Student: The target is a CGCGG family rSAM-modified RiPP protein from Bacillales.

Target sequence: MEKNWSVSLEEDNYINNIELLVNDALTAVSQTAKGFYVNIVTPAKLGNPDDYLTDVLQLHFGNKVDAQFIDQCGCGGYVLRVWKSK

Starting nanobody sequence: QVQLVESGGGLVQPGGSLRLSCAASGRDFERYAVNWVRQPPGKGLEWVSGILGITLEPTYADSVEGRFTIIRDNDKKMVYLQMTSLKTEDTAVYYCAKGFDVLYILRHGYEGQGTQVTVSS

In silico complex, binder last:
């Protein structure tokens, strides 16, 4: 994606399979071009993605990414903005 | 639910090569990142390498980059770790694990058989 974009990972199957959510988030970040970000919207029931997602992104991408919790949307989902720095 | 089974370990001399296999079963394998983690004798677990399911993007720990290659075959539900230029410090039990589990495993340990790699003269 050579633009800023968003992906919603709020389907019920993510609540029952957090590993799938993590893997789909890794995919979205991998598809994001350098200098752009992806907003990852995570299920409300899993709580703040900084508690379970940010460190996994940091492990896989190292200093190429910068993740920041930015908002809770009106739907109740949590938004993690992930910049592809390099 | 994806289940992973390691194999291919053995005894090799320094400078040698070895290929580890990680066989998967279950649905949606192609969506899961797969990682190699190892435990050297008397030491804690360390992350070695990972590969994403859809984009096939590989990553490596600094200590193995340039010597190890992670390879993924989604059609056969296999992940491989091709190890070359092996050193005695690569001696460890090697495990393959799904992406999310890696941080938990690094902190709390892995329960499973793994595959033993021994690099010795």
């Amino acid at each position: 994606m050579e633009k800023n974009w968003s992906v919603s990972l709020e389907e019920d199957n993510y609540i029952n399979n957090i590993e799938l959510l993590v893997n789909d988030a890794l995919t979205a970040v991998s598809q994001t071009a350098k200098g752009f970000y992806v907003n990852i919207v995570t299920p409300a029931k899993l709580g703040n993605p900084d508690d379970y997602l940010t460190d996994v992104l940091q492990l896989h991408f190292g200093n190429k990414v910068d993740a920041q919790f930015i908002d809770q949307c009106g739907c109740g989902g949590y938004v993690l903005r992930v910049w592809k720095s390099k | 639910q994806v289940q992973l089974v390691e194999s291919g370990g053995g005894l090799v001399q320094p400078g040698g090569s070895l290929r580890l296999s990680c066989a998967a079963s279950g649905r949606d394998f192609e969506r899961y990142a797969v990682n190699w983690v190892r435990q050297p004798p008397g030491k804690g677990l360390e992350w070695v390498s990972g590969i994403l399911g859809i984009t096939l993007e590989p990553t490596y720990a600094d200590s193995v980059e340039g010597r190890f290659t992670i390879i993924r075959d989604n059609d056969k539900k296999m992940v491989y770790l091709q190890m070359t230029s092996l050193k005695t410090e690569d001696t460890a039990v090697y495990y393959c694990a799904k992406g999310f589990d890696v941080l938990y495993i690094l902190r709390h340990g892995y329960e499973g058989q793994g595959t033993q790699v021994t690099v010795s003269s």

Tutor: All structures and changes in binding here are predictions, not measurements.

Student: What happens in the first trial, with L52M, T55Y and F100V in the binder?

Tutor: The modelled interaction gets much weaker. Originally, Leu52 rests against target Leu26, Thr55 hydrogen-bonds to target Ser30, and Phe100 covers target Ile18, Glu19 and Val22. The variant has no reliable placement, so its contacts are unknown, and no single edit can be blamed.

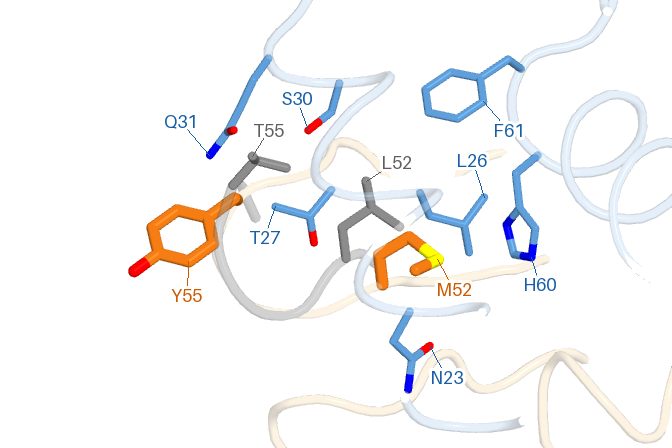
L52M and T55Y near target Leu26 and Ser30, with old side chains gray, new ones orange and target residues blue. Throughout, dashed lines are the polar contacts of just the one model drawn; the text follows the consensus of the predictions, so the two can differ.

Student: What about E57D?

Tutor: It weakens the modelled interaction. Binder Glu57 hydrogen-bonds to target Ser30. Aspartate keeps the charge but is one carbon shorter, so reach may matter in this setting, though the new arrangement is uncertain.

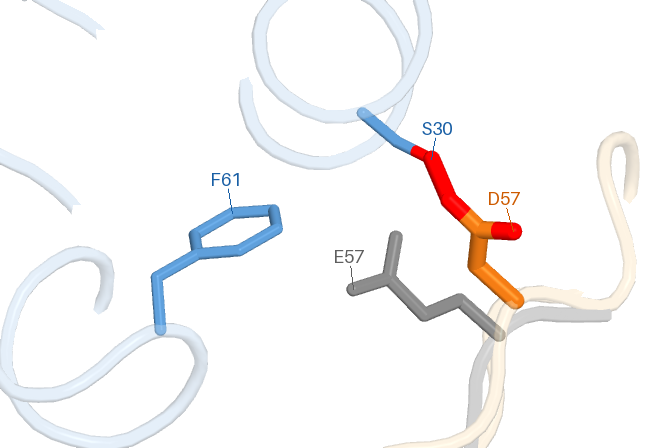
E57D beside target Ser30 and Phe61.

Student: And R31K?

Tutor: The modelled interaction gets weaker. Binder Arg31 lies against target Leu20 and forms a salt bridge with target Asp24. Lysine is also positive, yet gives no dependable pose, suggesting that arginine's broad, hydrogen-bonding tip matters too.

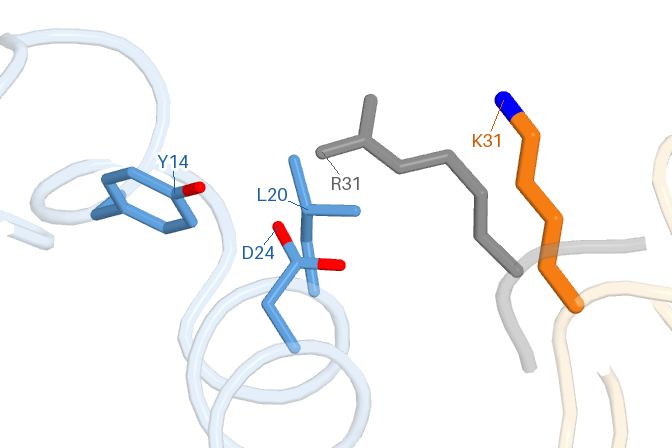
R31K near target Tyr14, Leu20 and Asp24.

Student: What does I105L do?

Tutor: The modelled interaction is essentially unchanged. Neither side chain keeps a contact with the target, although binder Leu52 now meets target Phe61. The starting design remains the current lead.

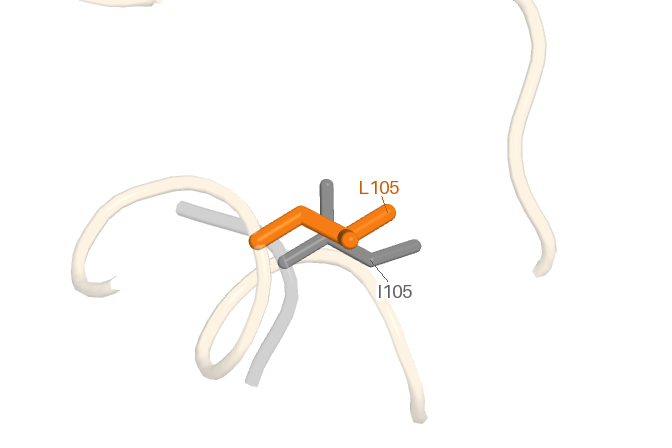
I105L, with no target residue close enough to draw.

Student: How do N35S, L52F and T55H fare together?

Tutor: They leave the modelled interaction far weaker. Binder Asn35 has no steady partner to lose, but Leu52 and Thr55 meet target Leu26 and Ser30. Rings might crowd that patch, although the variant's placement is unclear and the edits cannot be separated.

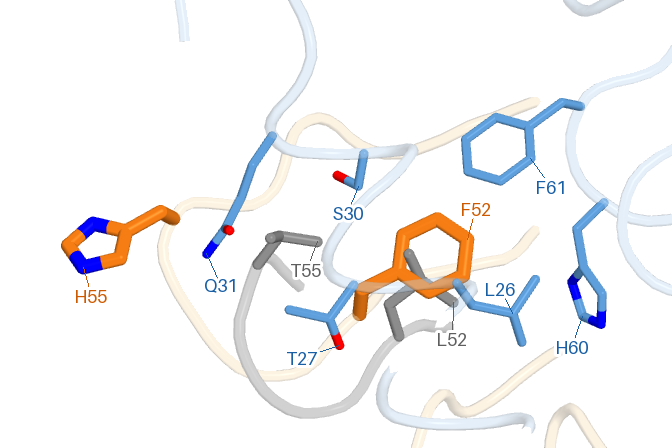
L52F and T55H near target Leu26, Ser30 and His60.

Student: What comes of R31M?

Tutor: A much weaker modelled interaction, with no trustworthy pose. Methionine could in principle still cover target Leu20, but it has no charge to pair with target Asp24.

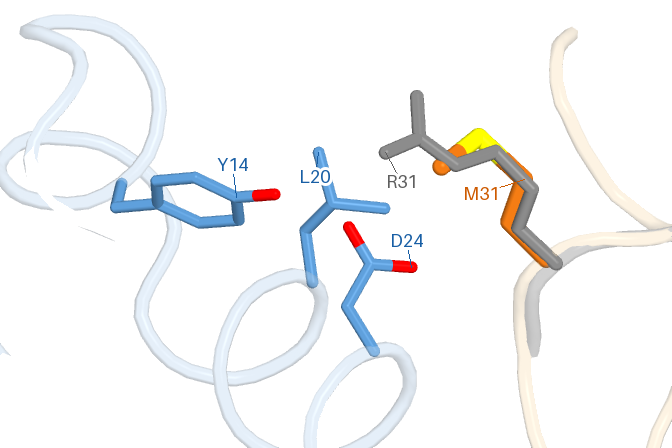
R31M laid onto the earlier design's pose, near target Leu20 and Asp24.

Student: And R31Y?

Tutor: The modelled interaction weakens sharply, and the new contacts are unresolved. Tyrosine cannot form the salt bridge either. Since lysine costs less than both neutral replacements, positive charge probably supplies part of arginine's value.

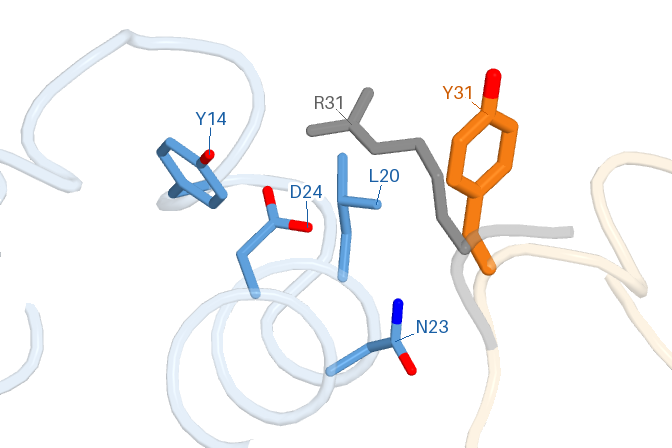
R31Y near target Leu20, Asn23 and Asp24.

Student: What about Y32L, next door?

Tutor: That makes the modelled interaction weaker. Binder Tyr32 hydrogen-bonds to target Asn17 and lies against target Glu19 and Asn23. Leucine has neither the hydroxyl nor the flat ring, which may be why the variant finds no clear fit.

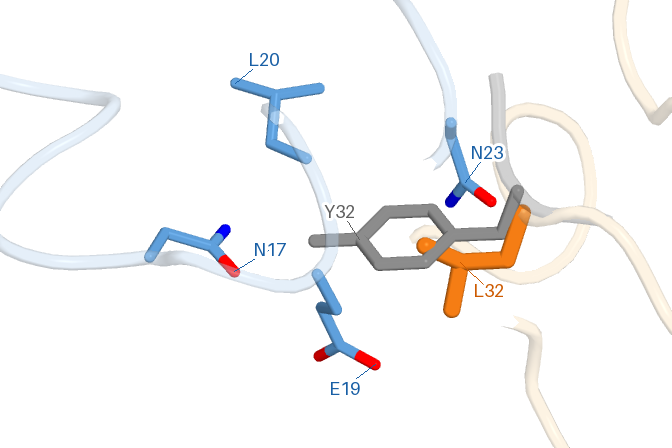
Y32L among target Asn17, Glu19, Leu20 and Asn23.

Student: Suppose R31H, Y32E and T55D come together?

Tutor: The modelled interaction becomes far weaker, without a credible pose. The edits replace the partners of target Asp24, Asn17 and Ser30 at once. Glutamate near target Glu19 may also add repulsion, but its share is unknown.

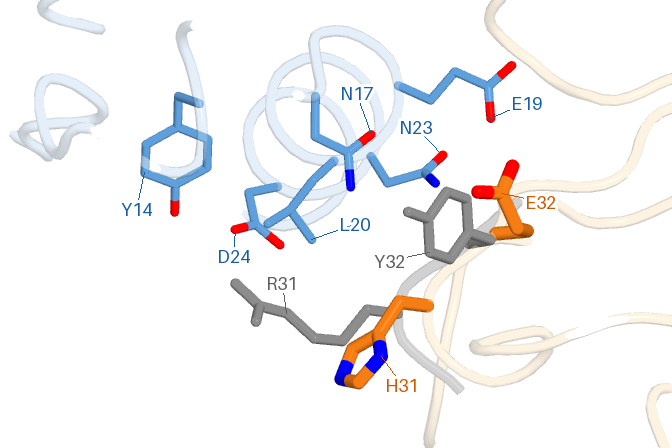
Y32E and R31H near target Asn17, Glu19 and Asp24.

Student: How does T59V do?

Tutor: It gives a weaker modelled interaction. Binder Thr59 sits against target His60. Valine is similar in size but swaps a hydroxyl for a methyl, so polarity may matter here, though the variant cannot be placed reliably.

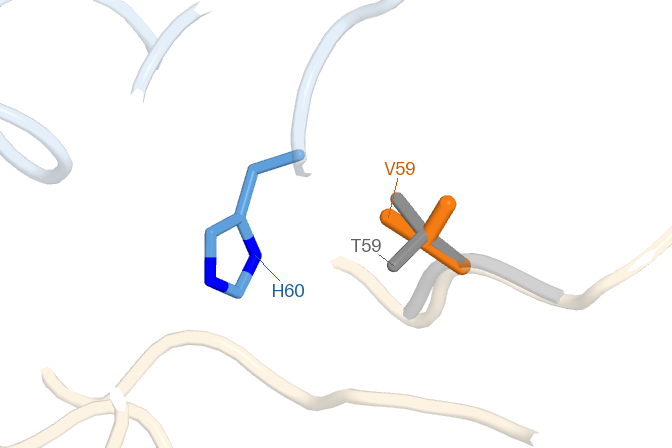
T59V laid onto the earlier design's pose, beside target His60.

Student: What about E57D, F100Y and Y104I?

Tutor: The modelled interaction gets stronger, and this becomes the current lead. Binder Tyr100 keeps phenylalanine's contacts with target Ile18, Glu19 and Val22, reaches target Tyr52, and adds a backbone hydrogen bond with Glu19. Binder Gly99 and Asp101 also gain backbone hydrogen bonds with that glutamate, while binder Lys98 loses its salt bridge to it.

Binder position 57 trades its bond to target Ser30 for a backbone hydrogen bond with target His60, and position 104 has no steady contact before or after. Since E57D alone is unfavorable, the gain presumably involves the other edits, but neither is isolated.

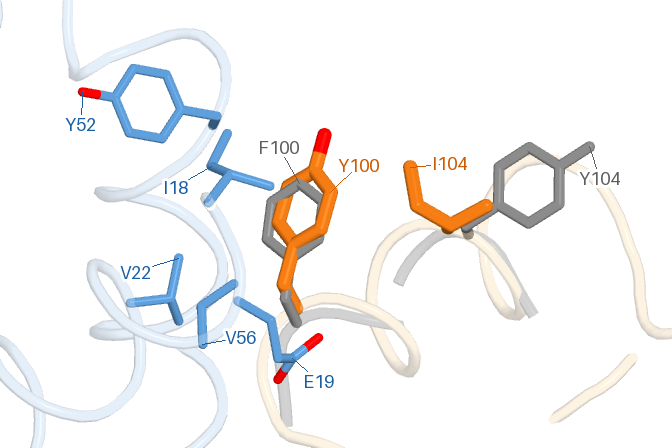
F100Y and Y104I, with target Ile18, Glu19, Val22 and Tyr52.

Student: What does D101E do to that design?

Tutor: It strengthens the modelled interaction and is carried forward. Binder Glu101 keeps the backbone hydrogen bond with target Glu19, while the close approach of their negative charges disappears in this model. The longer side chain may let its charge point away. Elsewhere, target His60 gains a hydrogen bond with binder Asn35 and loses backbone-mediated ones with binder Asp57 and Thr59.

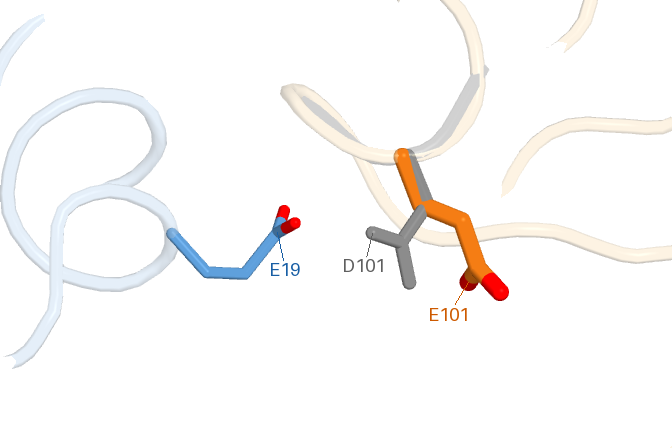
D101E beside target Glu19.

Student: And I105R?

Tutor: Compared with the current lead, the modelled interaction is weaker. Neither isoleucine nor arginine touches the target consistently, so the contacts do not explain this.

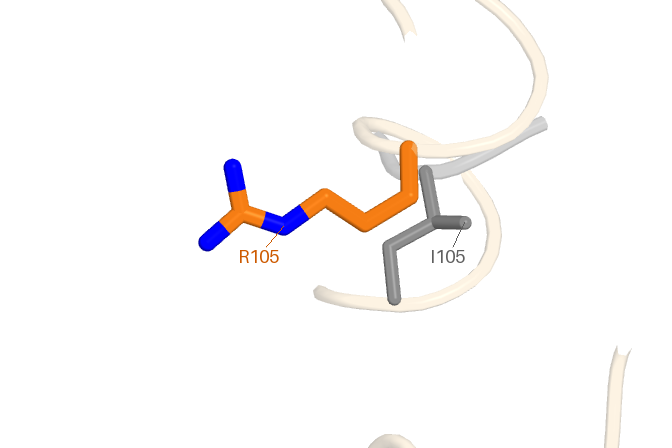
I105R, with no target residue near enough to show.

Student: What happens with D28G, I54T and E101N?

Tutor: Together they greatly weaken the modelled interaction. In the current lead, Asp28 has no steady contact, Ile54 leans on target Thr27, and Glu101 has its backbone bond with target Glu19. With several edits and no settled pose, the cause stays open.

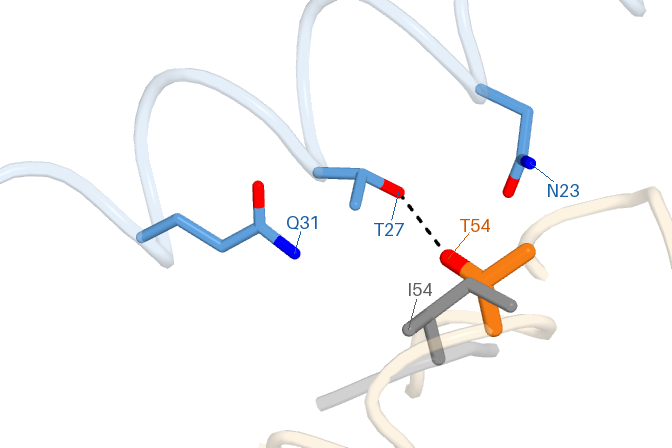
I54T near target Asn23, Thr27 and Gln31.

Student: How about V102Y?

Tutor: The modelled interaction gets much weaker. Binder Val102 only grazes target Leu59, but a light contact need not mean spare room. Tyrosine may be too bulky, although its position is uncertain.

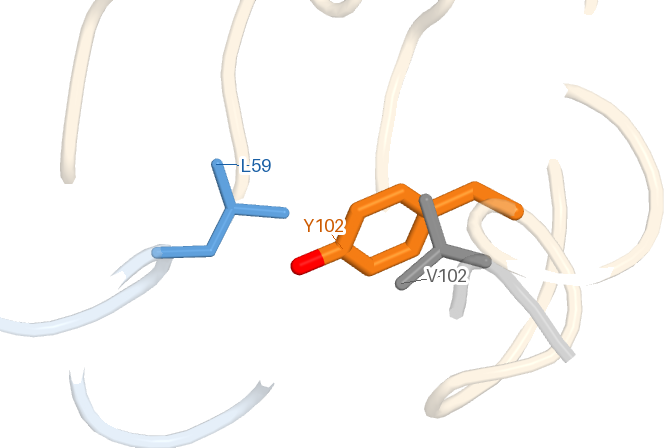
V102Y beside target Leu59.

Student: And I54G?

Tutor: The modelled interaction is stronger, so the edit is kept. Binder Ile54 rests on target Thr27, whereas Gly54 just brushes target Asn23. Binder Arg31 and Gly53 gain backbone hydrogen bonds with Asn23, and binder Trp47 meets target His60. Binder Tyr32, Leu52 and Thr55 lose packing against target Asn23, His60 and Ser30, respectively. Glycine's small size and flexibility may let the loop settle into a better hydrogen-bonding position.

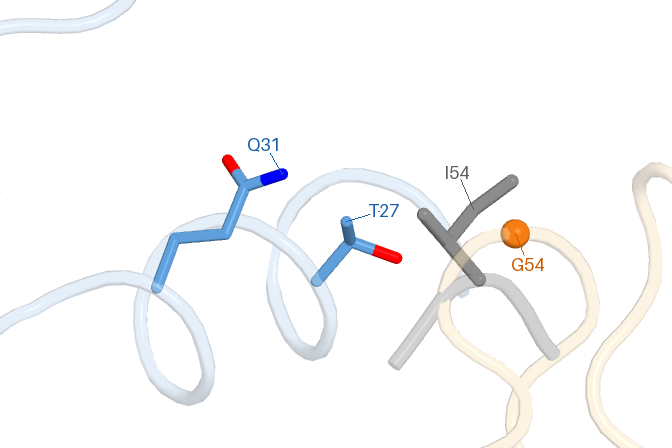
I54G near target Thr27 and Gln31.

Student: Which design is best overall?

Tutor: The one carrying I54G, E57D, F100Y, D101E and Y104I. Its modelled interaction is much stronger than the starting design's, with moderate confidence in the predicted interface.

Its sequence is: QVQLVESGGGLVQPGGSLRLSCAASGRDFERYAVNWVRQPPGKGLEWVSGILGGTLDPTYADSVEGRFTIIRDNDKKMVYLQMTSLKTEDTAVYYCAKGYEVLIILRHGYEGQGTQVTVSS

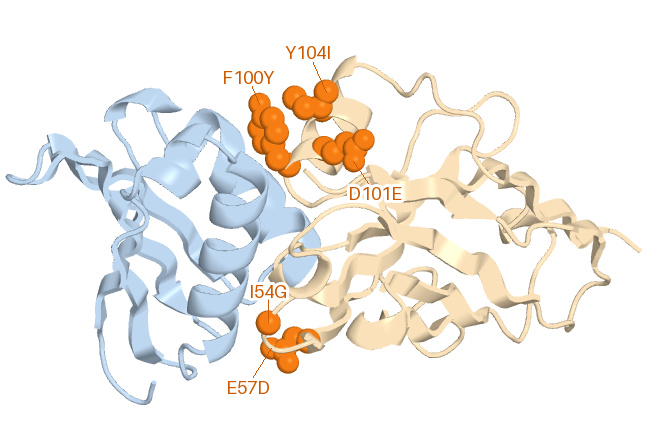
The whole final complex, with the target pale blue, the binder pale orange and side chains that differ from the start as orange spheres.

Student: So what does this target want from a binder?

Tutor: The predictions favor arginine at binder position 31, pairing with target Asp24, and tyrosine at 32, bonding to target Asn17. The best design places an aromatic ring at 100 against target Ile18, Glu19 and Tyr52, and makes backbone hydrogen bonds with target Glu19 and Asn23. Glycine is favored over isoleucine at 54, and glutamate over aspartate at 101, although Glu101 again lies near target Glu19's like charge in the final model.

Threonine at 59 suits target His60. Binder Trp47, Leu52 and Leu103 supply hydrophobic contact with target Leu59, Leu26 and Val56, respectively, and binder Arg107 pairs with target Asp55, though no trial isolates these four.

The predictions argue against replacing binder Arg31, especially with a neutral residue, and against leucine at 32, valine at 59, tyrosine at 102 and arginine at 105. Larger residues at 52 and 55 are suspect only from combined edits, and aspartate at 57 is disfavored on its own.